Designing a minibinder for a cohesin domain-containing protein

The starting design is a 64-residue minibinder, and the modelling cannot place it on its target with any confidence. That target is a cohesin domain-containing protein from a Marinimicrobia bacterium, possibly just one domain of it. All interfaces here are computer-generated, and their effects on binding are predictions, not measurements.

Target sequence: MKMIRYVPLFLIILFSCSEDLPEDVNNNPLDPNQATENNFSTPALVFYPHEISPLPGSDFTVQVFAMEVDSNAGAHMQIQYDHAKMHVVGFAQGAFYSDASDMLFYFEDDSAAGVIDIYTGYLGVDSSYVSGTGELASITFNARVDWDTVISFTENCRLAGPQNEDIEILGFGECAVYAQ

Starting binder: GEKLVTRTIKITYLDKNGEEQEVILVIERIMPLDLPYKGDKVGVTISGRPVLDVEKVVSVEELN

Predicted structure:
Amino acid sequence: MKMIRYVPLFLIILFSCSEDLPEDVNNNPLDPNQATENNFSTPALVFYPHEISPLPGSDFTVQVFAMEVDSNAGAHMQIQYDHAKMHVVGFAQGAFYSDASDMLFYFEDDSAAGVIDIYTGYLGVDSSYVSGTGELASITFNARVDWDTVISFTENCRLAGPQNEDIEILGFGECAVYAQ
Amino acid sequence: GEKLVTRTIKITYLDKNGEEQEVILVIERIMPLDLPYKGDKVGVTISGRPVLDVEKVVSVEELN
């Protein structure tokens, strides 16, 4: 009697996006073992770095990460900033969905309200998804004056799976900005 | 789960010279795109290629 074993082929290579995660010697918000110090649960949306000290008048870049997400195919990030203290210079697509043959990266900046909307994810009819931690986007701001403020997510953020099902977001990081 | 939908979107925008221009995008996607847009700066990249990067959107209209 021959025993037939099926070895399920998991696309473990889905974690290849996480191979390029930033390494930081200080309180790294992308390290789940440090989540207790950051007081949030995963899956989460976080900024990297979680704090930054730009010179007034200079450009600075903040990365947006999905953290410990399961079976994710799309994201909507709504991000709030103080438009009196900084303005958006530009956006760049992150690598989280980079294994896709077809993907969307859409951004919108409402500078009068200080609100950013980013939509990104797989396009097409397949059931592609990614799991793990990875960069969804980066945002470059220009610091206007010397001040302290915070860049944050709103409650309108959404993560979706490959069937457009909701993925509950259990944590939101912030980016503290000390422009001095 | 919701079926993946194809959307045809007309975006009217101001170019760098302040003139109205139109682009028509056909997007297959998993996640709904909220309309209308209200932002100053809007950009769209499909499969790593920028297809729109403008400072002012005038209107966004879904076509059937």
């Amino acid at each position: 009697m021959k025993m037939i074993r099926y070895v399920p082929l998991f696309l473990i290579i889905l974690f290849s996006c996480s191979e390029d995660l930033p390494e930081d010697v200080n309180n790294n918000p992308l390290d789940p073992n440090q989540a207790t110090e950051n007081n949030f649960s995963t899956p989460a949306l976080v900024f990297y770095p979680h704090e930054i000290s730009p010179l007034p008048g200079s450009d600075f870049t903040v990365q947006v990460f999905a953290m410990e997400v399961d079976s994710n195919a799309g994201a909507h990030m709504q991000i709030q900033y103080d438009h009196a203290k900084m303005h958006v210079v530009g956006f760049a697509q992150g690598a989280f969905y980079s294994d896709a043959s077809d993907m969307l990266f859409y951004f919108e900046d409402d500078s009068a309200a200080g609100v950013i909307d980013i939509y990104t994810g797989y396009l097409g009819v397949d059931s592609s998804y990614v799991s793990g931690t990875g960069e969804l986007a980066s945002i470059t701001f220009n610091a206007r004056v010397d001040w302290d403020t915070v860049i944050s997510f709103t409650e309108n953020c959404r993560l979706a799976g490959p069937q457009n099902e909701d993925i509950e977001i259990l944590g939101f990081g912030e980016c503290a900005v000390y422009a001095q | 789960g919701e079926k993946l939908v194809t959307r045809t979107i007309k975006i009217t925008y101001l170019d760098k010279n302040g003139e109205e221009q139109e682009v028509i995008l056909v997007i297959e996607r998993i996640m709904p795109l909220d309309l209308p847009y209200k932002g100053d700066k809007v950009g769209v990249t499909i499969s790593g290629r920028p297809v729109l990067d403008v400072e002012k959107v005038v209107s966004v209209e879904e076509l059937n």

Each mutant is built on, and compared with, the best design so far, called the baseline. Replacements are always in the binder, and the residues they touch are the target's.

1. What happens with isoleucine in place of Leu33, in a loop, and glutamate in place of Lys41, on strand 3? Neither original has a known partner. Predicted binding is weaker, and the baseline stays. The mutant has no dependable placement either, so contacts cannot explain the loss.

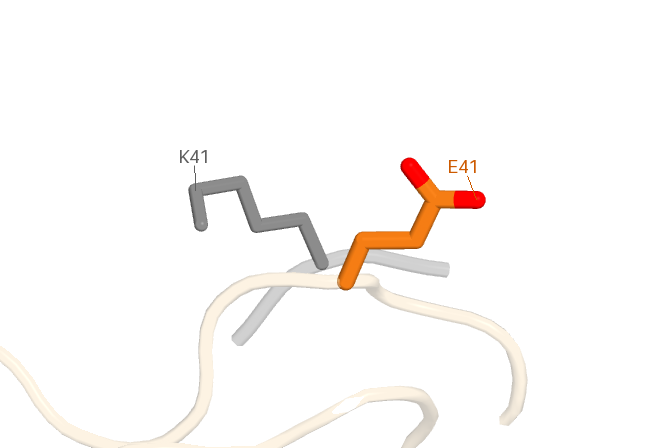
Glutamate in place of Lys41, with the old binder overlaid on the new pose and no target residue near enough to draw; close-ups show old side chains gray, new ones orange and target residues blue. Dashes in these pictures mark polar contacts in a single prediction; the discussion ignores those that don't recur across predictions.

2. How about tryptophan in place of Ile30, on strand 2, and arginine in place of the loop residue Tyr37? Again, the originals have no assignable contacts. Predicted affinity is about unchanged, so the baseline stands. The larger ring and added charge leave the binder's position just as uncertain.

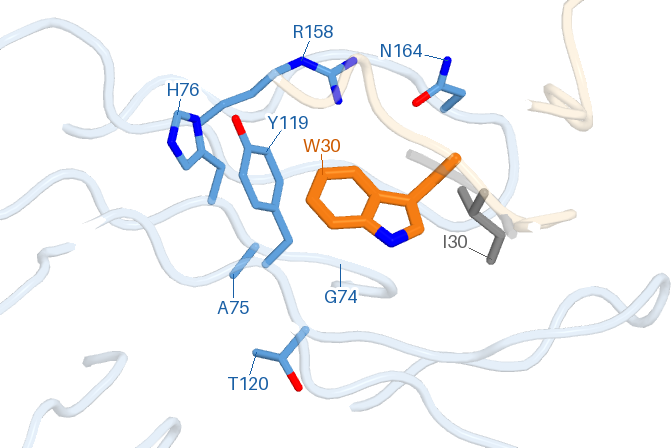
Tryptophan in place of Ile30, with target residues including His76, Tyr119 and Arg158.

3. What if strand 3 takes tyrosine in place of Asp40 and isoleucine in place of Gly43? Neither has an established partner. The pair is expected to hurt and is dropped. Both add bulk, but without a trustworthy complex the cause remains unknown.

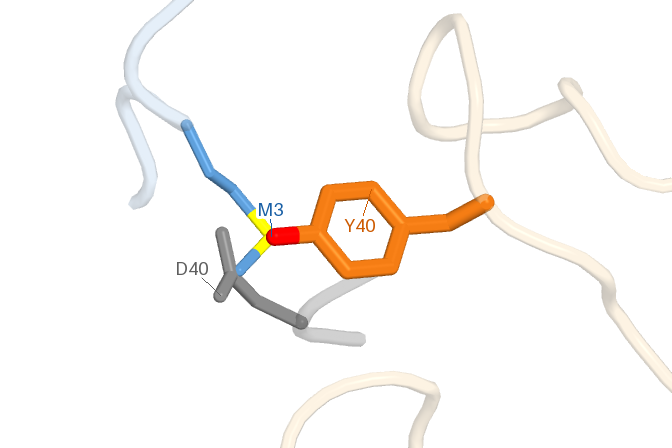
Tyrosine in place of Asp40, with the old binder overlaid on the new pose and target Met3 drawn.

4. What comes of proline in place of the loop residue Gly39 and arginine in place of Lys41? The originals have no defined contacts. Predicted affinity rises sharply, and this mutant becomes the baseline. The binder now has a credible position, with Pro39 against Glu108. Arg41 lies against Phe107, hydrogen-bonds to the backbone of Val89 and pairs its own backbone with Asp109. Proline may stiffen the approach to strand 3 while arginine anchors it, though their shares cannot be separated.

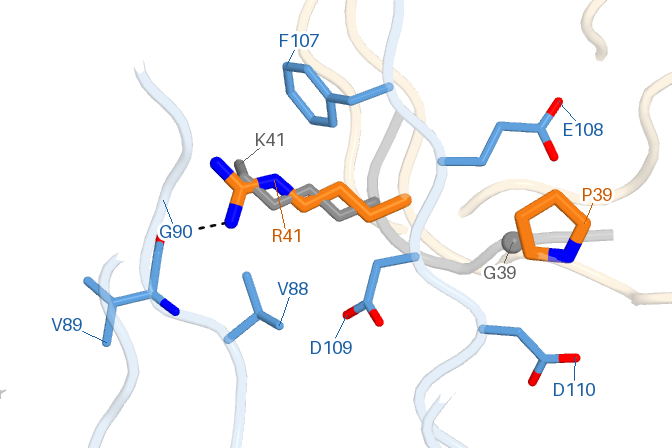
Arginine in place of Lys41 and proline in place of Gly39, with target Val89, Phe107, Glu108 and Asp109.

5. How does that loop respond to leucine in place of Tyr37 and histidine in place of Pro39? The tyrosine rests on Asp110, Ala113 and Val115, the proline on Glu108. The result is a large predicted loss, and the baseline holds. His39 lies along Glu108 to Asp110, hydrogen-bonding to Glu108 and the Asp110 backbone, but Leu37 finds no lasting partner. The binder also moves, and strand 2 loses contacts with Leu104, Arg158 and Pro162. The new bonds apparently cannot repay the lost packing.

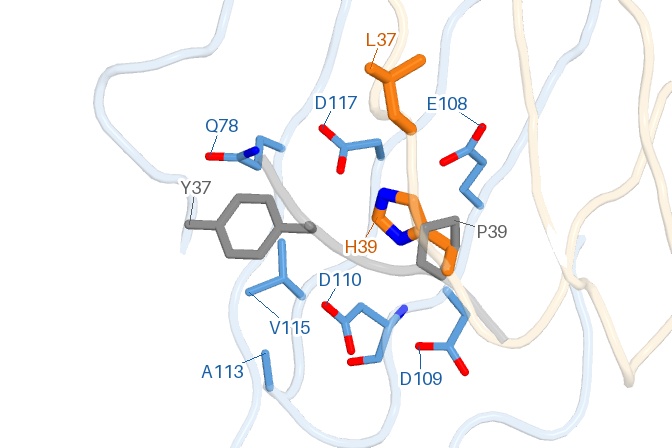
Histidine in place of Pro39 and leucine in place of Tyr37, with target Glu108, Asp110, Ala113 and Val115.

6. What about tyrosine in place of Pro39 and leucine in place of Gly48, in the loop after strand 3? Pro39 touches Glu108, while Gly48 only grazes Gln93. Predicted binding is much weaker, and neither is kept. The binder can no longer be placed reliably. Proline and glycine both have unusual backbone preferences, so either replacement might reshape a loop.

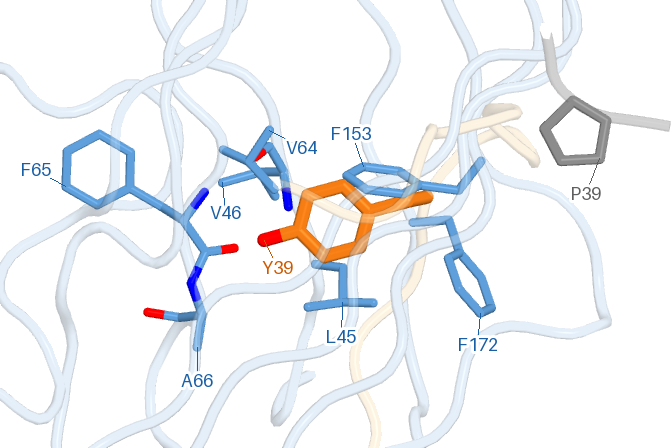
Tyrosine in place of Pro39, overlaid on the earlier design's pose, with target residues including Val46, Phe65 and Phe153.

7. Suppose we put lysine in place of Ile46, on strand 3, and glutamate in place of the loop residue Asp53? Ile46 brushes Met103 and Leu123, and Asp53 brushes Phe107. Predicted affinity falls steeply, so the baseline stays. Lys46 touches Leu123 and forms a salt bridge with Asp102, while Glu53 has no consistent partner. The binder slides, gaining strand 1 contacts with Tyr106, Glu108 and Leu123 but losing strand 2 contacts with Leu104 and Pro162. A charge may fit poorly beside this hydrophobic patch, even with a partner.

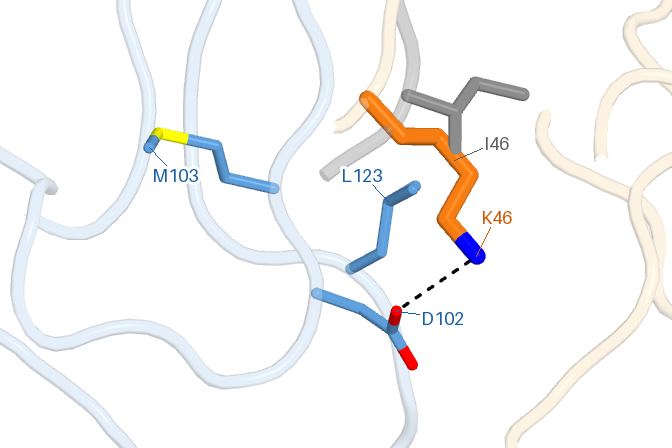
Lysine in place of Ile46, with target Asp102, Met103 and Leu123.

8. What follows from serine in place of Leu33 and proline in place of Val44, on strand 3? Leu33 sits against Tyr119, and Val44 against Tyr106. These are expected to hurt badly and are discarded. Pro44 still meets Tyr106, but Ser33 holds nothing and the binder docks differently. Proline lacks a backbone NH and tends to distort strands, while serine offers an aromatic ring little surface; either could matter.

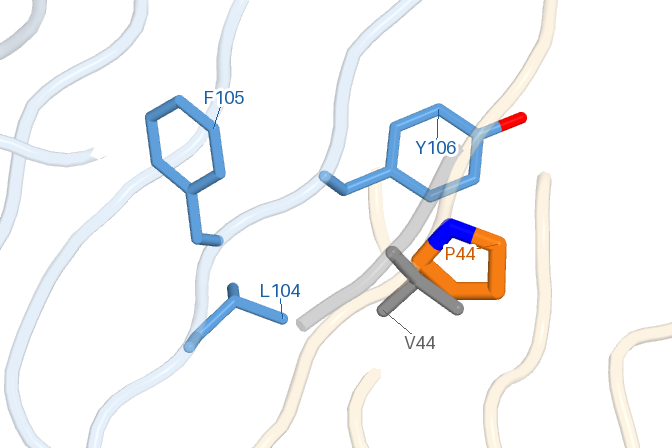
Proline in place of Val44, with target Leu104, Phe105 and Tyr106.

9. And lysine in place of Pro39, with tryptophan in place of Val44? The originals touch Glu108 and Tyr106, respectively. The predicted loss is large, leaving the baseline as it is. Both newcomers keep those partners, yet the binder moves and strand 2 lets go of Leu104 and Pro162. Perhaps the loop needs proline's rigidity, or the Tyr106 site prefers a compact residue that suits a strand.

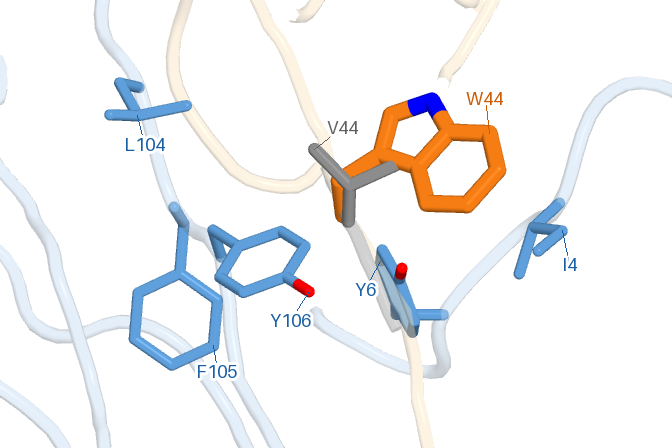
Tryptophan in place of Val44, with target residues including Leu104, Phe105 and Tyr106.

10. What do we get from phenylalanine in place of Tyr37 and serine in place of Asp53? Tyr37 covers Asp110, Ala113 and Val115, whereas Asp53 just reaches Phe107. Predicted binding is far weaker, and the mutant is set aside. Phe37 only skims Glu108 and Ser53 has no regular contact, although Arg41 gains a hydrogen bond to the Val88 backbone. Tyrosine's hydroxyl, which leucine also lacks, may suit this acidic surface, but it is never tested alone.

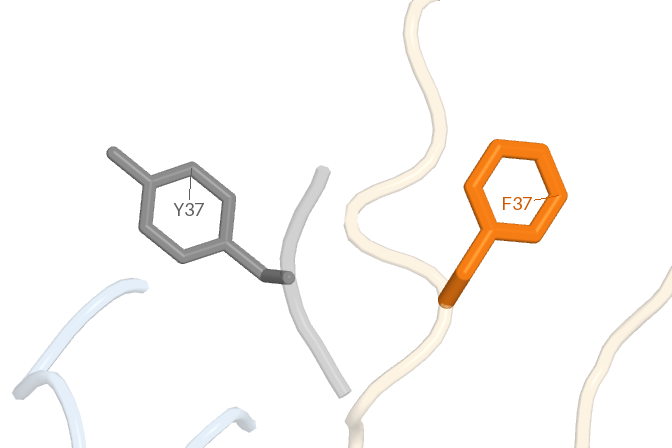
Phenylalanine in place of Tyr37, with the old binder overlaid on the new pose and no target residue near enough to draw.

11. What is the effect of methionine in place of Pro32, on strand 2, and alanine in place of Arg41? Pro32 lightly touches Tyr119 and Arg158, while Arg41 engages Val89, Phe107 and Asp109. Predicted affinity falls a long way, and both originals stay. No convincing complex remains. Alanine cannot reach Val89 or cover Phe107 as arginine does, a plausible cause, though losing Pro32 may contribute.

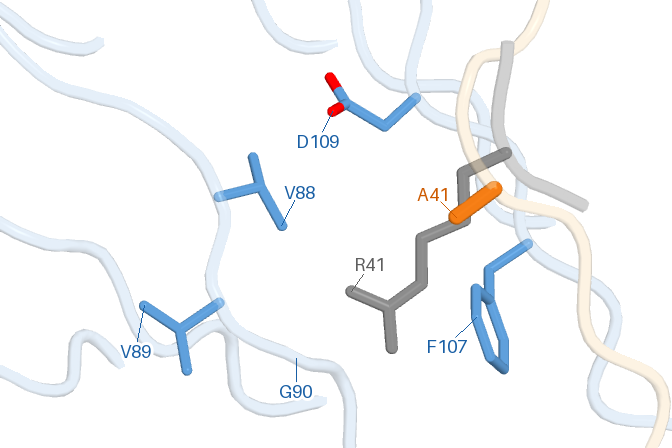
Alanine in place of Arg41, with target Val89, Phe107 and Asp109.

12. How do glutamine in place of Glu28, on strand 2, and leucine in place of Asp53 fare? Glu28 makes glancing contact with Leu123 and Gly124, as Asp53 does with Phe107. They bring a heavy predicted loss and are not carried forward. The binder's placement becomes uncertain. Each removes a negative charge, but such faint original contacts do not explain the result.

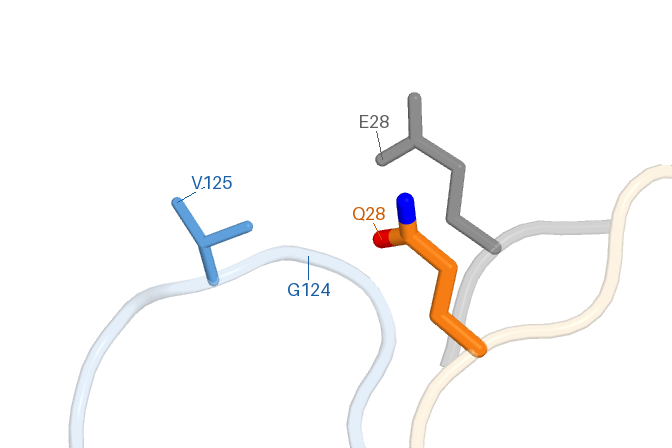
Glutamine in place of Glu28, with target Gly124 and Val125.

13. What about asparagine in place of Met31, on strand 2, and proline in place of Arg41? Met31 nestles among Gly74 to His76, Tyr119 and Arg158 to Ala160, and Arg41 holds Val89, Phe107 and Asp109. The pair is expected to hurt greatly, so the baseline remains. Neither new residue keeps a partner, and the displaced binder also loses Leu104 and Pro162. Asparagine probably cannot match methionine's hydrophobic reach, and proline offers neither arginine's long side chain nor its backbone NH.

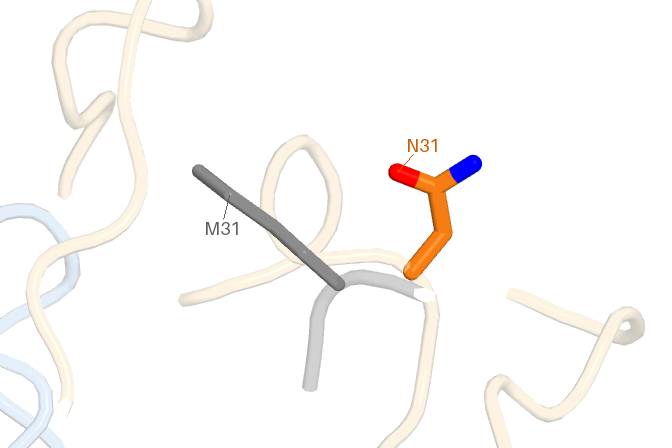
Asparagine in place of Met31, with the old binder overlaid on the new pose and no target residue near enough to draw.

14. What happens with glycine in place of Glu28 and glutamate in place of Asp53? The first is at the fringe of Leu123 and Gly124, the second at the fringe of Phe107. Predicted binding is much weaker, and the baseline is unchanged. Gly28 still grazes Leu123, and Glu53 rests more fully on Phe107. Ile30 trades Leu104 for Gly74, while Met31 loses Gly74 and Ala75. Glycine may loosen strand 2. However, every mutant that changes Asp53 also fares poorly, so aspartate may have a structural role that contacts do not reveal.

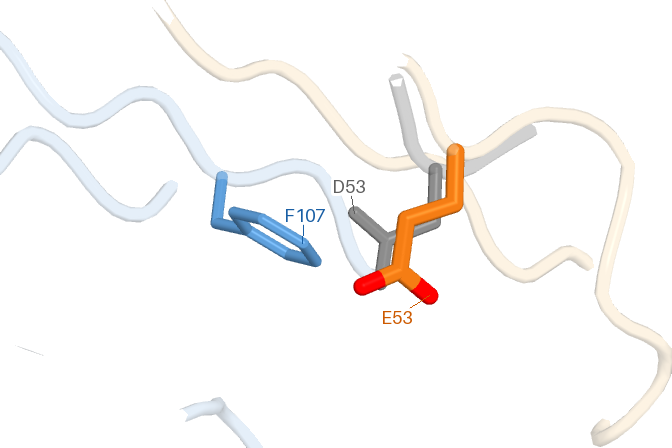
Glutamate in place of Asp53, with target Phe107.

15. What if strand 3 has asparagine in place of Asp40 and threonine in place of Ser47? Asp40 hydrogen-bonds to Ser111 and pairs backbones with Asp109, close to that residue's like charge. Ser47 hydrogen-bonds to Ser101, Asp102 and Met103. There is a clear predicted gain, and this mutant becomes the baseline. Asn40 keeps the bonds without the repulsion, while Thr47 retains only backbone pairing with Met103. The binder shifts, giving up strand 2 contacts with Leu104 and Pro162 as Arg7 gains a salt bridge to Glu108, Tyr13 meets Leu123 and Lys16 bonds to Asp102. Charge relief at unchanged size is a likely reason, though threonine's liking for strands could also help.

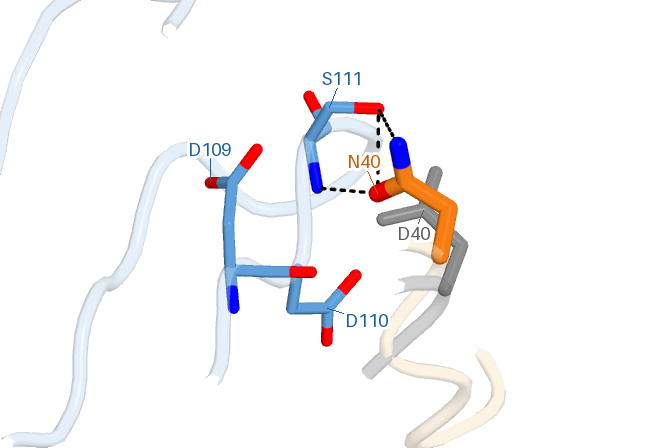
Asparagine in place of Asp40, with target Asp109, Asp110 and Ser111.

16. How about two loop replacements, threonine in place of Lys38 and valine in place of Leu52? Lys38 just brushes Asp110, and Leu52 has no persistent partner. Predicted affinity falls sharply, so neither is retained. The binder loses its well-defined position. Lysine's charge may attract the acidic surface nearby, but the sparse contacts say little about the cause.

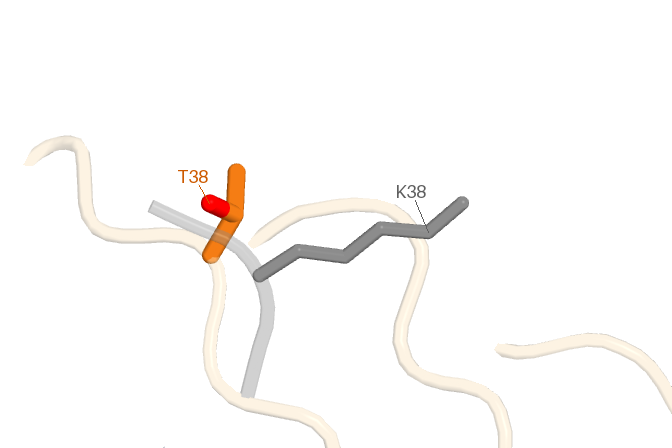
Threonine in place of Lys38, with no target residue near enough to draw.

17. What does threonine in place of Lys38 do alongside asparagine in place of Gly48? Lys38 skims Asp110, and Gly48 skims Ala100 and Ser101. The combination is expected to hurt, and the baseline holds. Thr38 still brushes Asp110, Asn48 hydrogen-bonds to Asp102, and Tyr37 and Thr47 gain contact with Asp110 and Met103, respectively. However, Lys56 loses its salt bridge to Asp102, and that exchange may be a poor one.

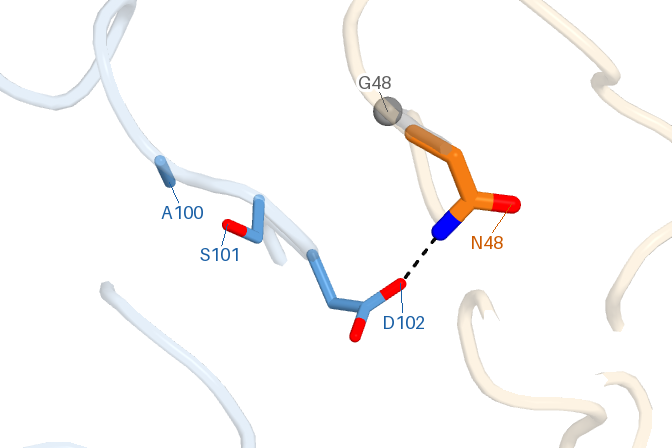
Asparagine in place of Gly48, with target Ala100, Ser101 and Asp102.

18. And threonine in place of Lys38 with glutamate in place of Ser59, on strand 4? Lys38 lightly touches Asp110, while Ser59 has no regular partner. The predicted loss is large, and the mutant is dropped. Contacts at both positions are unchanged. Elsewhere, packing is added at Val89, Tyr106 and Tyr119, but Lys16 and Lys56 both release Asp102. A more negative binder probably suits this acidic face less well, which fits all the Thr38 mutants, though none isolates that replacement.

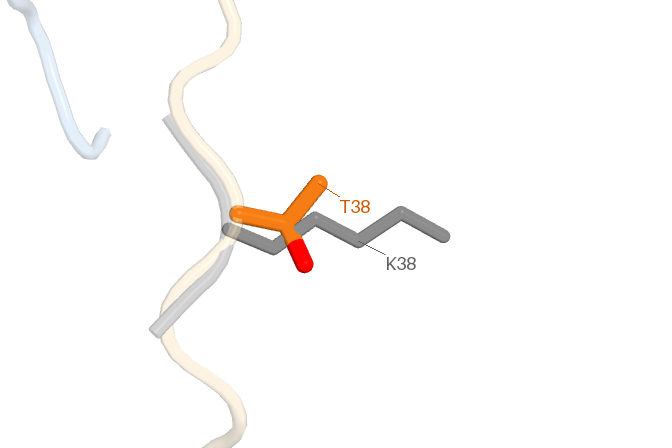
Threonine in place of Lys38, with no target residue close enough to appear.

The best design overall is mutant 15, carrying Pro39, Asn40, Arg41 and Thr47. Its modelled interface is confident, and its predicted binding is far stronger than the start's.

Final binder: GEKLVTRTIKITYLDKNGEEQEVILVIERIMPLDLPYKPNRVGVTITGRPVLDVEKVVSVEELN

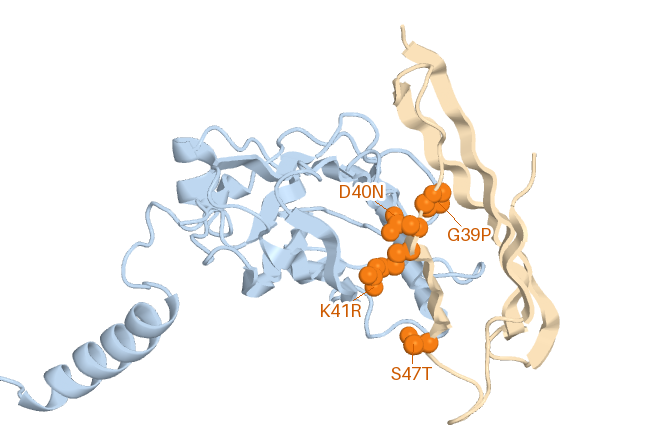
The final complex, with the target pale blue, the binder pale orange and side chains that differ from the start as orange spheres.

What does this target want? The predictions favor a binder strand that pairs along its backbone, with Asn40, Arg41, Gly43, Thr45, Thr47 and Arg49 meeting the target's Asp109, Phe107, Phe105, Met103 and Ser101. At the strand's entrance they favor rigid Pro39, a neutral hydrogen-bonding side chain at 40, and arginine at 41 to reach target Val89, Phe91 and Phe107.

They also favor hydrophobic cover for the target's Leu104, Tyr106, Tyr119 and Leu123, supplied by binder Ile9, Tyr13, Val23, Leu25, Val42, Val44 and Ile46. Around this patch, the target's acids take positive or polar partners: Arg7 and Tyr37 for Glu108, Arg29 for Asp110 and Asp117, and Lys56 for Asp102.

Since the replacements come in pairs, the warnings are tentative. The predictions argue against proline within the pairing strand, great bulk at binder position 44, charge at 46, added negative charge, and giving up Tyr37, Lys38, Pro39, Arg41 or Asp53. They favor a new hydrogen bond or salt bridge only when the rest of the interface holds up.